Mutating a nanobody against a RimJ/RimL family acetyltransferase

The target is a protein N-acetyltransferase of the RimJ/RimL family, from Bacteroidota: MITLQPFEEEDFQRLISWLDNEELLVQFGGPLFSFPLTSAQLQNYKNDKSRLSFKVISLPDQEVIGHAELFPSDEEKTIKICRVLIGAETKRGQGSGQQVINELLKISFLQLGKEKVELNVYDWNTNAIKCYEKAGFILNANKTSQMVIKGNTWTAVNMSIDKQHWI

The starting nanobody, numbered sequentially along the chain: QVQLQESGGGLVQPGGSLRLSCAASGRSFSTALMSWFRQAPGKEREFVAVAFGSGGQTFYADSVQGRFTVSRDDAKNTVYLQMNSLKPEDTAVYYCAIFELSSGSPSYDYWGQGTQVTVSS

Predicted structure:
Amino acid sequence: MITLQPFEEEDFQRLISWLDNEELLVQFGGPLFSFPLTSAQLQNYKNDKSRLSFKVISLPDQEVIGHAELFPSDEEKTIKICRVLIGAETKRGQGSGQQVINELLKISFLQLGKEKVELNVYDWNTNAIKCYEKAGFILNANKTSQMVIKGNTWTAVNMSIDKQHWI
Amino acid sequence: QVQLQESGGGLVQPGGSLRLSCAASGRSFSTALMSWFRQAPGKEREFVAVAFGSGGQTFYADSVQGRFTVSRDDAKNTVYLQMNSLKPEDTAVYYCAIFELSSGSPSYDYWGQGTQVTVSS
């Protein structure tokens, strides 16, 4: 069981500790951040009023275990899930990522009045893709992007879910 | 007991402004989403704006972006909606809502009684 609460300045050092190498930081934030991650960068990130950023709390022990974000899409009535991270090693592989996705879909469809939710995921991340498929996301093969990380090209694919297919 | 008390509705001419307030009582809601919804006659209730987080994180429906501003004062447990450049299509009953993002068994949604906003010449 998890809950989402606002991402605040008190959460900065914890997030920095989870993103302790350049590859992880690029996976998490794309071009938004420069390694090493700093409190100043996170202050600018938090000050962007167009995004909703969250810390993920495990309810049994009230431990902060992750991060998540909703960010506007260019497409009407559409919002993006971004920067989902389960940082606490002991909480990985326990379905927490699926629970975060489910809560973000509830916010998007029920509270924000959106009709479509989308995300980007690297094509090598088959476990995440399977997780999103279980939540009802469909892969959009024509919508890709590329990034170079230490001389290697990574391809991200787009996935989306329409409200009418969500329940 | 949680209670939401709304105020600030009324009649205004097109292009005018109104400021809605919603005070919550019973406990602190500093970690909750404080939102505004509206419902026009014969239509479904729709999202207007949300205020979340101490940094002033906000989010708006496309139809009100740039005209409406949501804010909150956590010391007063209160959310505000400043509505500028009002149009006849903004006519609706406006509802304050508080959503707790707990994944526990019961989800808690709190709603106010609504306040009428009428934009008419």
């Amino acid at each position: 069981m998890i809950t989402l609460q606002p991402f605040e300045e008190e959460d900065f050092q914890r997030l920095i500790s989870w993103l302790d190498n350049e590859e992880l930081l690029v996976q998490f934030g794309g071009p938004l951040f420069s390694f090493p991650l700093t409190s100043a960068q996170l202050q600018n990130y938090k000050n962007d009023k167009s995004r909703l950023s969250f810390k993920v709390i495990s309810l049994p022990d009230q431990e902060v275990i992750g991060h998540a974000e909703l960010f506007p899409s260019d497409e009407e009535k559409t919002i993006k899930i971004c920067r989902v991270l389960i940082g606490a090693e002991t909480k990985r592989g326990q379905g927490s990522g699926q629970q975060v996705i489910n809560e973000l879909l509830k916010i998007s469809f029920l509270q924000l009045g959106k009709e479509k939710v989308e995300l980007n995921v690297y094509d090598w991340n088959t476990n995440a893709i399977k997780c999103y498929e279980k939540a009802g996301f469909i892969l959009n093969a024509n919508k890709t992007s590329q990034m170079v990380i230490k001389g290697n090209t990574w391809t991200a694919v787009n996935m989306s879910i329409d409200k009418q297919h969500w329940i | 007991q949680v209670q939401l008390q709304e105020s600030g509705g009324g009649l205004v001419q097109p292009g005018g402004s109104l400021r809605l307030s919603c005070a919550a009582s019973g406990r602190s809601f500093s970690t909750a989403l404080m939102s505004w919804f509206r419902q026009a006659p014969g239509k479904e209730r729709e999202f207007v704006a949300v205020a979340f987080g101490s940094g002033g994180q906000t989010f708006y429906a496309d139809s009100v972006q740039g005209r409406f501003t949501v804010s909150r004062d956590d010391a007063k447990n209160t959310v505000y909606l400043q509505m500028n450049s009002l149009k006849p299509e903004d006519t609706a009953v406006y509802y304050c809502a508080i959503f707790e993002l707990s994944s526990g068994s019961p989800s808690y949604d709190y709603w106010g009684q609504g306040t009428q906003v009428t934009v008419s010449s």

All structures and outcomes here are computed, with no binding measurements behind them.

Q: The binder's Gly53, in CDR2, just grazes target Pro6. What happens on changing Gly53 to Ala?

A: Binding is predicted to weaken relative to the parent sequence, meaning the best design so far. The mutant has no reliable docked position. Glycine allows tight turns and takes little room, so even a methyl group may disturb this loop.

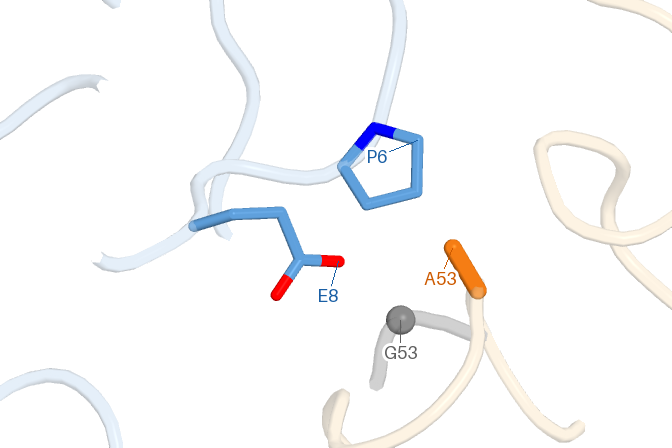
Gly53 to Ala, overlaid on the parent pose near target Pro6 and Glu8, with the old side chain gray, the new one orange and target residues blue. Dashes in these pictures mark polar contacts in a single prediction; only those that persist from model to model count as bonds in the text.

Q: In CDR3, Ser103 hydrogen bonds to the backbone of target Ile2 and rests against Ile2 and Glu103. How does Ser103 to Gly fare?

A: It is predicted to be deleterious, and the binder's placement becomes uncertain. Removing the hydroxyl probably costs a hydrogen bond, and glycine may also loosen the loop.

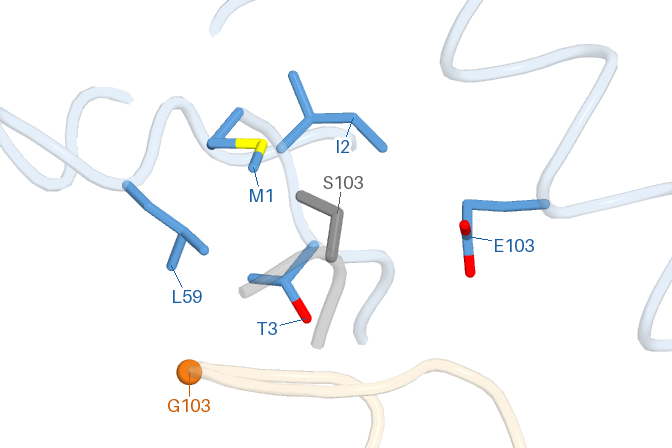
Ser103 to Gly, overlaid on the parent pose near target Ile2, Thr3 and Glu103.

Q: What about Ser103 to Val, at that same contact with target Ile2 and Glu103?

A: The modelled interaction gets weaker, again without a dependable pose. Valine offers more surface but no hydroxyl, which suggests that the polar group matters in this parent.

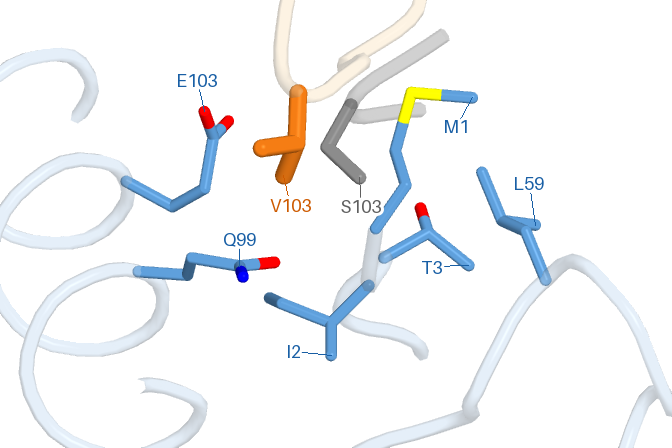
Ser103 to Val, beside target Ile2, Thr3 and Glu103.

Q: Thr58, in CDR2, lightly brushes target Lys49. What does Thr58 to Pro do?

A: It is predicted to destabilize the complex, and no convincing arrangement emerges. Proline lacks a backbone NH and restricts the chain's shape, so it may distort the stretch between binder Gln57 and Phe59, which both contact the target.

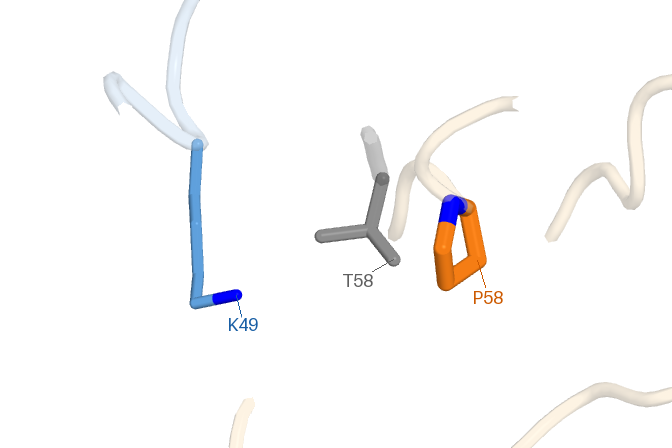
Thr58 to Pro, beside target Lys49.

Q: Gly53 lies at the edge of target Pro6. What follows from Gly53 to Leu?

A: This change is predicted to weaken binding and leaves the docking unresolved. Since alanine also lost ground, the trouble may be having any side chain here.

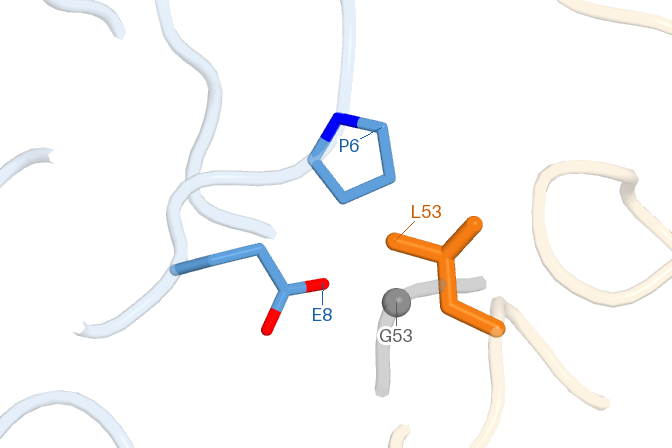
Gly53 to Leu, near target Pro6 and Glu8.

Q: How does Ser103 to Ile compare, replacing the serine that bonds to target Ile2?

A: It is predicted to be damaging, with no trustworthy pose. Glycine, valine and isoleucine span a range of sizes, so their shared lack of a hydroxyl is the simplest explanation.

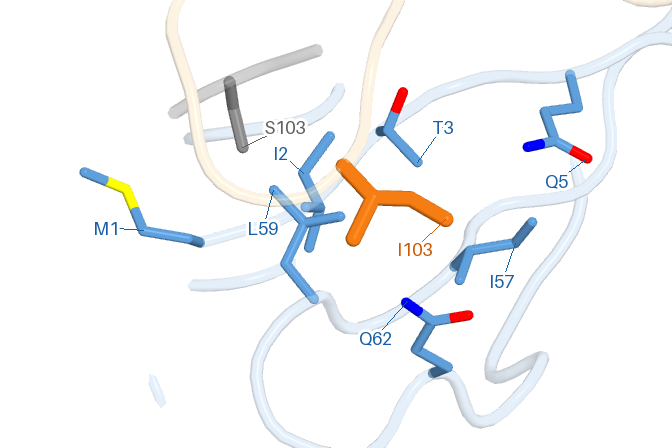
Ser103 to Ile, overlaid on the parent pose near target Met1, Ile2 and Thr3.

Q: Ser54, in CDR2, hydrogen bonds to target Glu8. What is the effect of Ser54 to Gly?

A: The modelled interaction gets weaker, and the binder cannot be placed with confidence. A hydroxyl is a good partner for a carboxylate, and losing it probably removes an anchor from an already glycine-rich loop.

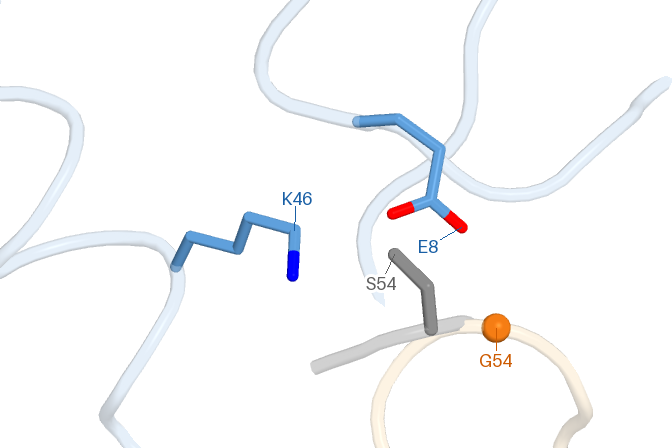
Ser54 to Gly, near target Glu8 and Lys46.

Q: Phe99, in CDR3, lies against target Gln111, a helix residue. What comes of Phe99 to Tyr?

A: It is predicted to strengthen binding greatly, and this mutant becomes the parent sequence. Tyr99 still leans on Gln111. Elsewhere, binder Ser54 gains a hydrogen bond to target Lys46, and binder Phe59 picks up target Arg51 and Phe71. Binder Phe47 leaves Gln111, and Ser103 loses its hydrogen bonds to target Ile2, so those are evidently dispensable in this pose. Tyrosine may suit the polar glutamine better, but it makes no new hydrogen bond, and the contacts don't clearly explain so large a gain.

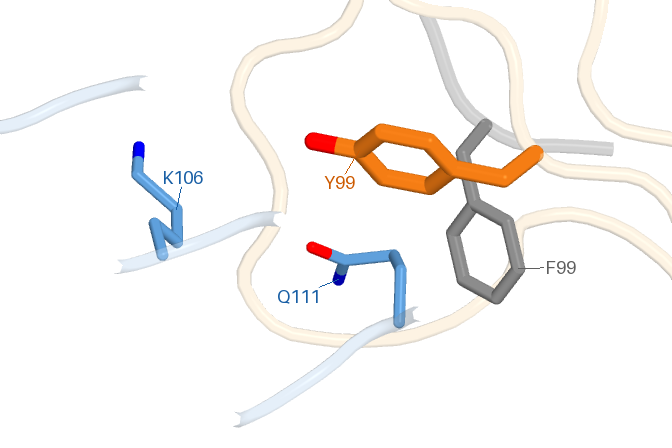
Phe99 to Tyr, beside target Lys106 and Gln111.

Q: In CDR3, Ser102 skims target Thr3, and Pro106 has a backbone hydrogen bond to target Gln111. What if Ser102 to Phe is paired with Pro106 to Arg?

A: The pair is predicted to destabilize the complex severely. Phe102 meets target Thr3, Gln5 and Leu59, while Arg106 lies against target Leu110 and Trp166, without the bond to Gln111. Binder Phe59 gains target Leu112, but binder Thr31 leaves target Pro6, and Ser54 loses bonds to target Glu8 and Lys46. Losing proline's rigidity could shift the binder, though the two changes can't be separated.

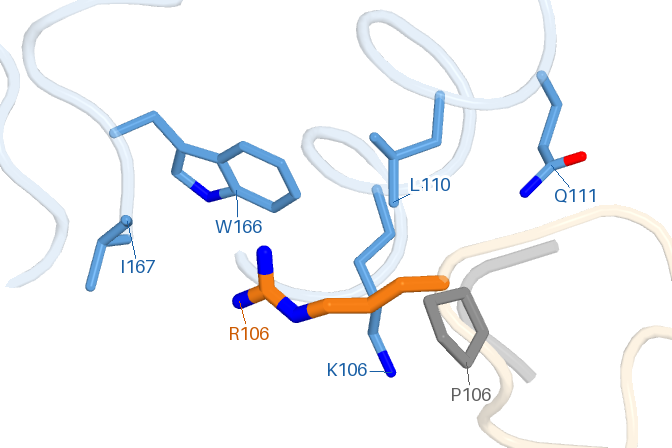
Pro106 to Arg, near target Leu110, Gln111 and Trp166.

Q: Leu101, in CDR3, nestles among target Leu4, Phe54 and Ile107. How does Leu101 to Ser turn out?

A: It is predicted to be strongly deleterious, and no credible pose remains. A small polar side chain probably leaves this hydrophobic patch unfilled.

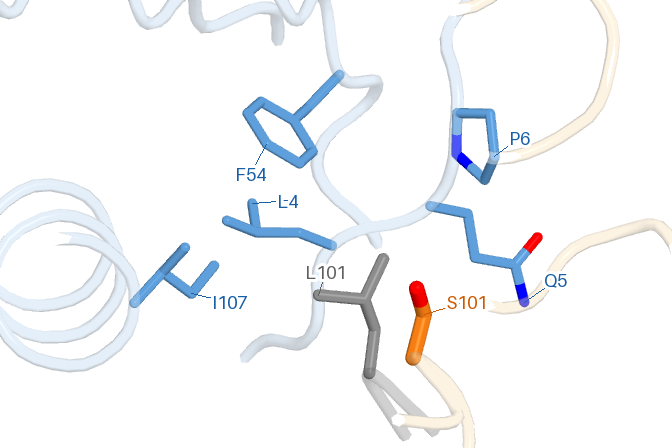
Leu101 to Ser, overlaid on the parent pose near target Leu4, Phe54 and Ile107.

Q: Phe59, in CDR2, covers target Arg51, Leu52, Phe71, Pro72 and Ile79, while Ser102 only skims target Thr3. What do Phe59 to Leu and Ser102 to Phe do together?

A: They are predicted to stabilize the complex, and both carry into the new parent sequence. Binder Leu59 sits against target Leu52 and Pro72, and Phe102 hardly meets Thr3. Leucine may fit this nonpolar surface more comfortably, but the contacts don't account for the gain, and neither change was tested alone. Phe102's presence here does point toward Arg106 as the likelier problem in the earlier pair.

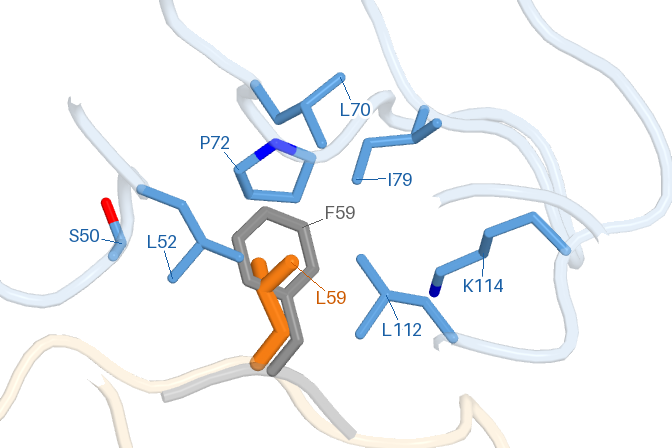
Phe59 to Leu, near target Leu52, Pro72 and Ile79.

Q: Leu101 still contacts target Leu4, Phe54 and Ile107. What happens with Leu101 to Pro?

A: The modelled interaction gets much weaker, with no settled docking. Proline is nonpolar, but it is short and constrains the backbone. Like serine, it probably cannot match leucine's reach into the patch.

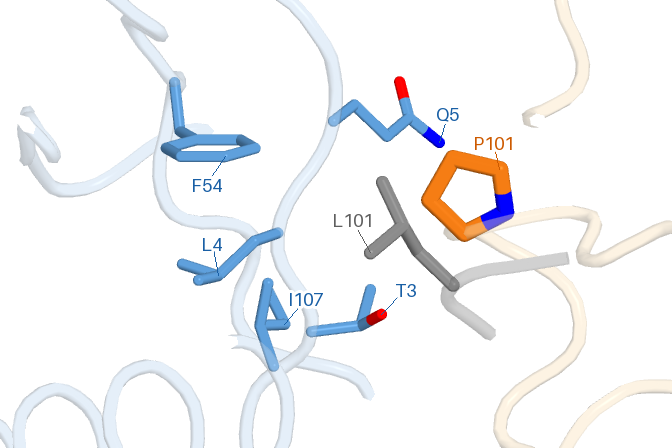
Leu101 to Pro, near target Leu4, Phe54 and Ile107.

Q: The binder's Phe52, in CDR2, rests on target Pro6, Leu52 and Phe54. What does Phe52 to Trp do?

A: It is predicted to be advantageous and joins the parent sequence. Trp52 keeps those contacts, adds target Gln5 and hydrogen bonds to the backbone of target Ser53. The larger ring and its NH likely suit a nonpolar strand surface with an accessible backbone carbonyl. That seems to outweigh the hydrogen bonds lost between binder Ser54 and target Lys46, and between binder Gln57 and the backbone of target Arg51.

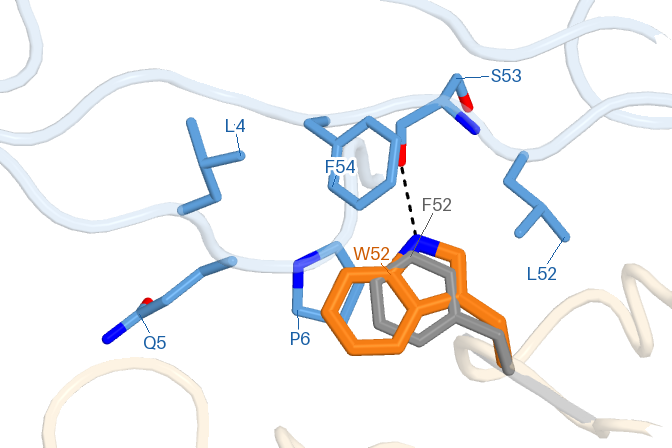
Phe52 to Trp, among target Gln5, Pro6, Leu52, Ser53 and Phe54.

Q: Gly104, in CDR3, makes a backbone hydrogen bond to target Lys106. What about Gly104 to Ser?

A: It is predicted to be neutral, so the parent sequence keeps its glycine. Ser104 only brushes Lys106, and binder Leu59 loses touch with target Ile79. Neither of the lost contacts appears decisive.

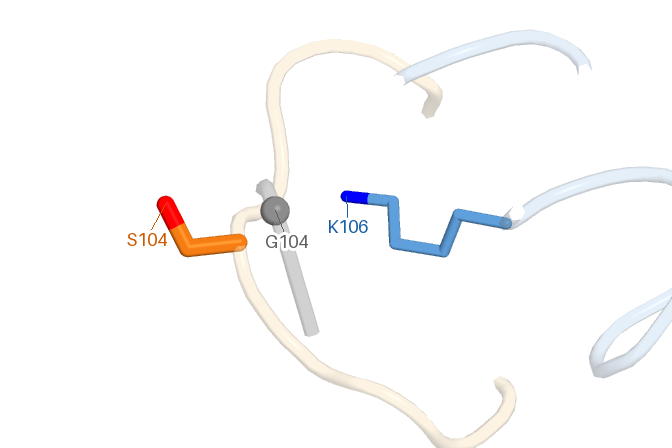
Gly104 to Ser, beside target Lys106.

Q: Gly53 now has glancing contact with target Pro6 and Glu8. How does Gly53 to Ile fare in this parent?

A: It is predicted to weaken binding sharply, and the pose becomes unreliable. As with alanine and leucine, the side chain probably crowds or reshapes the turn between binder residues 52 and 54.

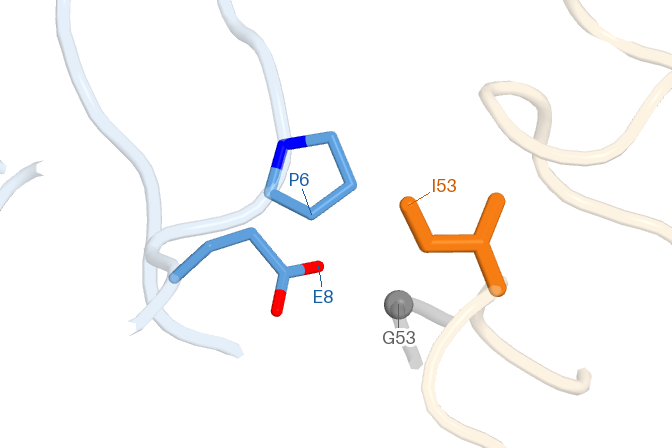
Gly53 to Ile, near target Pro6 and Glu8.

Q: In CDR2, Gly55 grazes target Lys46 and Lys49, and Leu59 lies against target Leu52 and Ile79. What results from Gly55 to Glu together with Leu59 to Glu?

A: The combination is predicted to be very damaging, and no believable complex forms. Glu55 might have paired with the lysines, but it could also strain the turn, while Glu59 would put a charge against hydrophobic residues. Either change, or both, could be responsible.

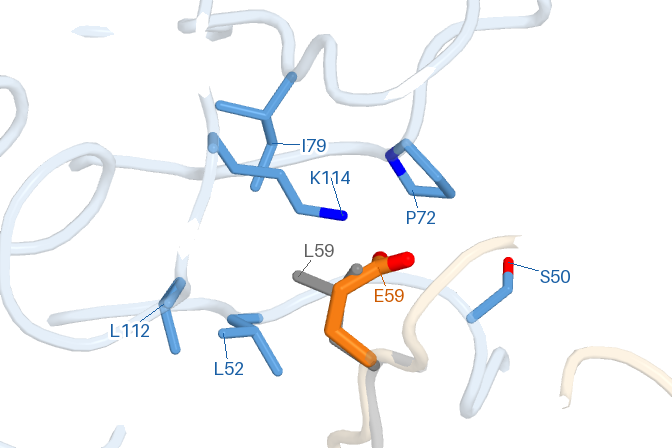
Leu59 to Glu, overlaid on the parent pose near target Leu52, Pro72 and Ile79.

The best design overall carries Phe52 to Trp, Phe59 to Leu, Phe99 to Tyr and Ser102 to Phe. It has a confidently modelled interface and is predicted to bind far more strongly than the starting nanobody.

Its sequence is: QVQLQESGGGLVQPGGSLRLSCAASGRSFSTALMSWFRQAPGKEREFVAVAWGSGGQTLYADSVQGRFTVSRDDAKNTVYLQMNSLKPEDTAVYYCAIYELFSGSPSYDYWGQGTQVTVSS

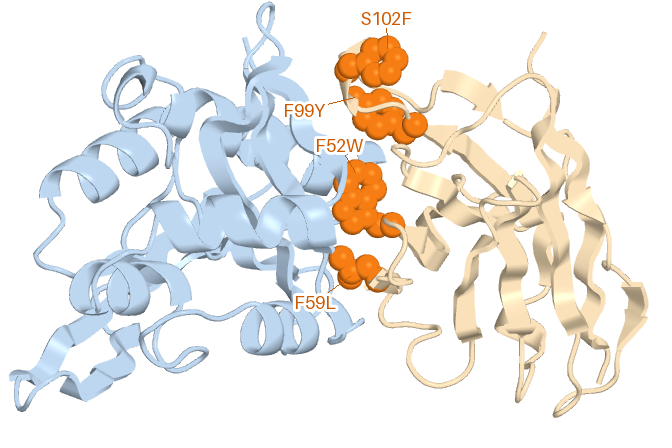
The whole final complex, with the target pale blue, the binder pale orange and the side chains that differ from the start as orange spheres.

So what does this target want? The predictions favor hydrophobic side chains on its nonpolar patches: tryptophan at binder position 52 over target Pro6, Leu52 and Phe54, and leucine at 101 against target Leu4 and Ile107. Binder Phe47 and Val50 cover target Leu112. Leucine at 59 fits beside target Leu52 and Ile79, though its predicted benefit came jointly with Phe102.

Around these patches, the predictions favor tyrosine at binder position 99 against target Gln111 and a serine at 54 for target Glu8. Binder Gln57 and Thr58 add hydrogen bonds to the target's backbone, as does Tyr108, and Pro106 bonds to Gln111.

The models argue for keeping glycine at binder position 53, and for avoiding proline at 58 and serine or proline at 101. Ser103 is also worth keeping, although its replacements were tested only in the starting design. Arginine at 106 and glutamates at 55 and 59 look unfavorable too, but each was seen only alongside another change.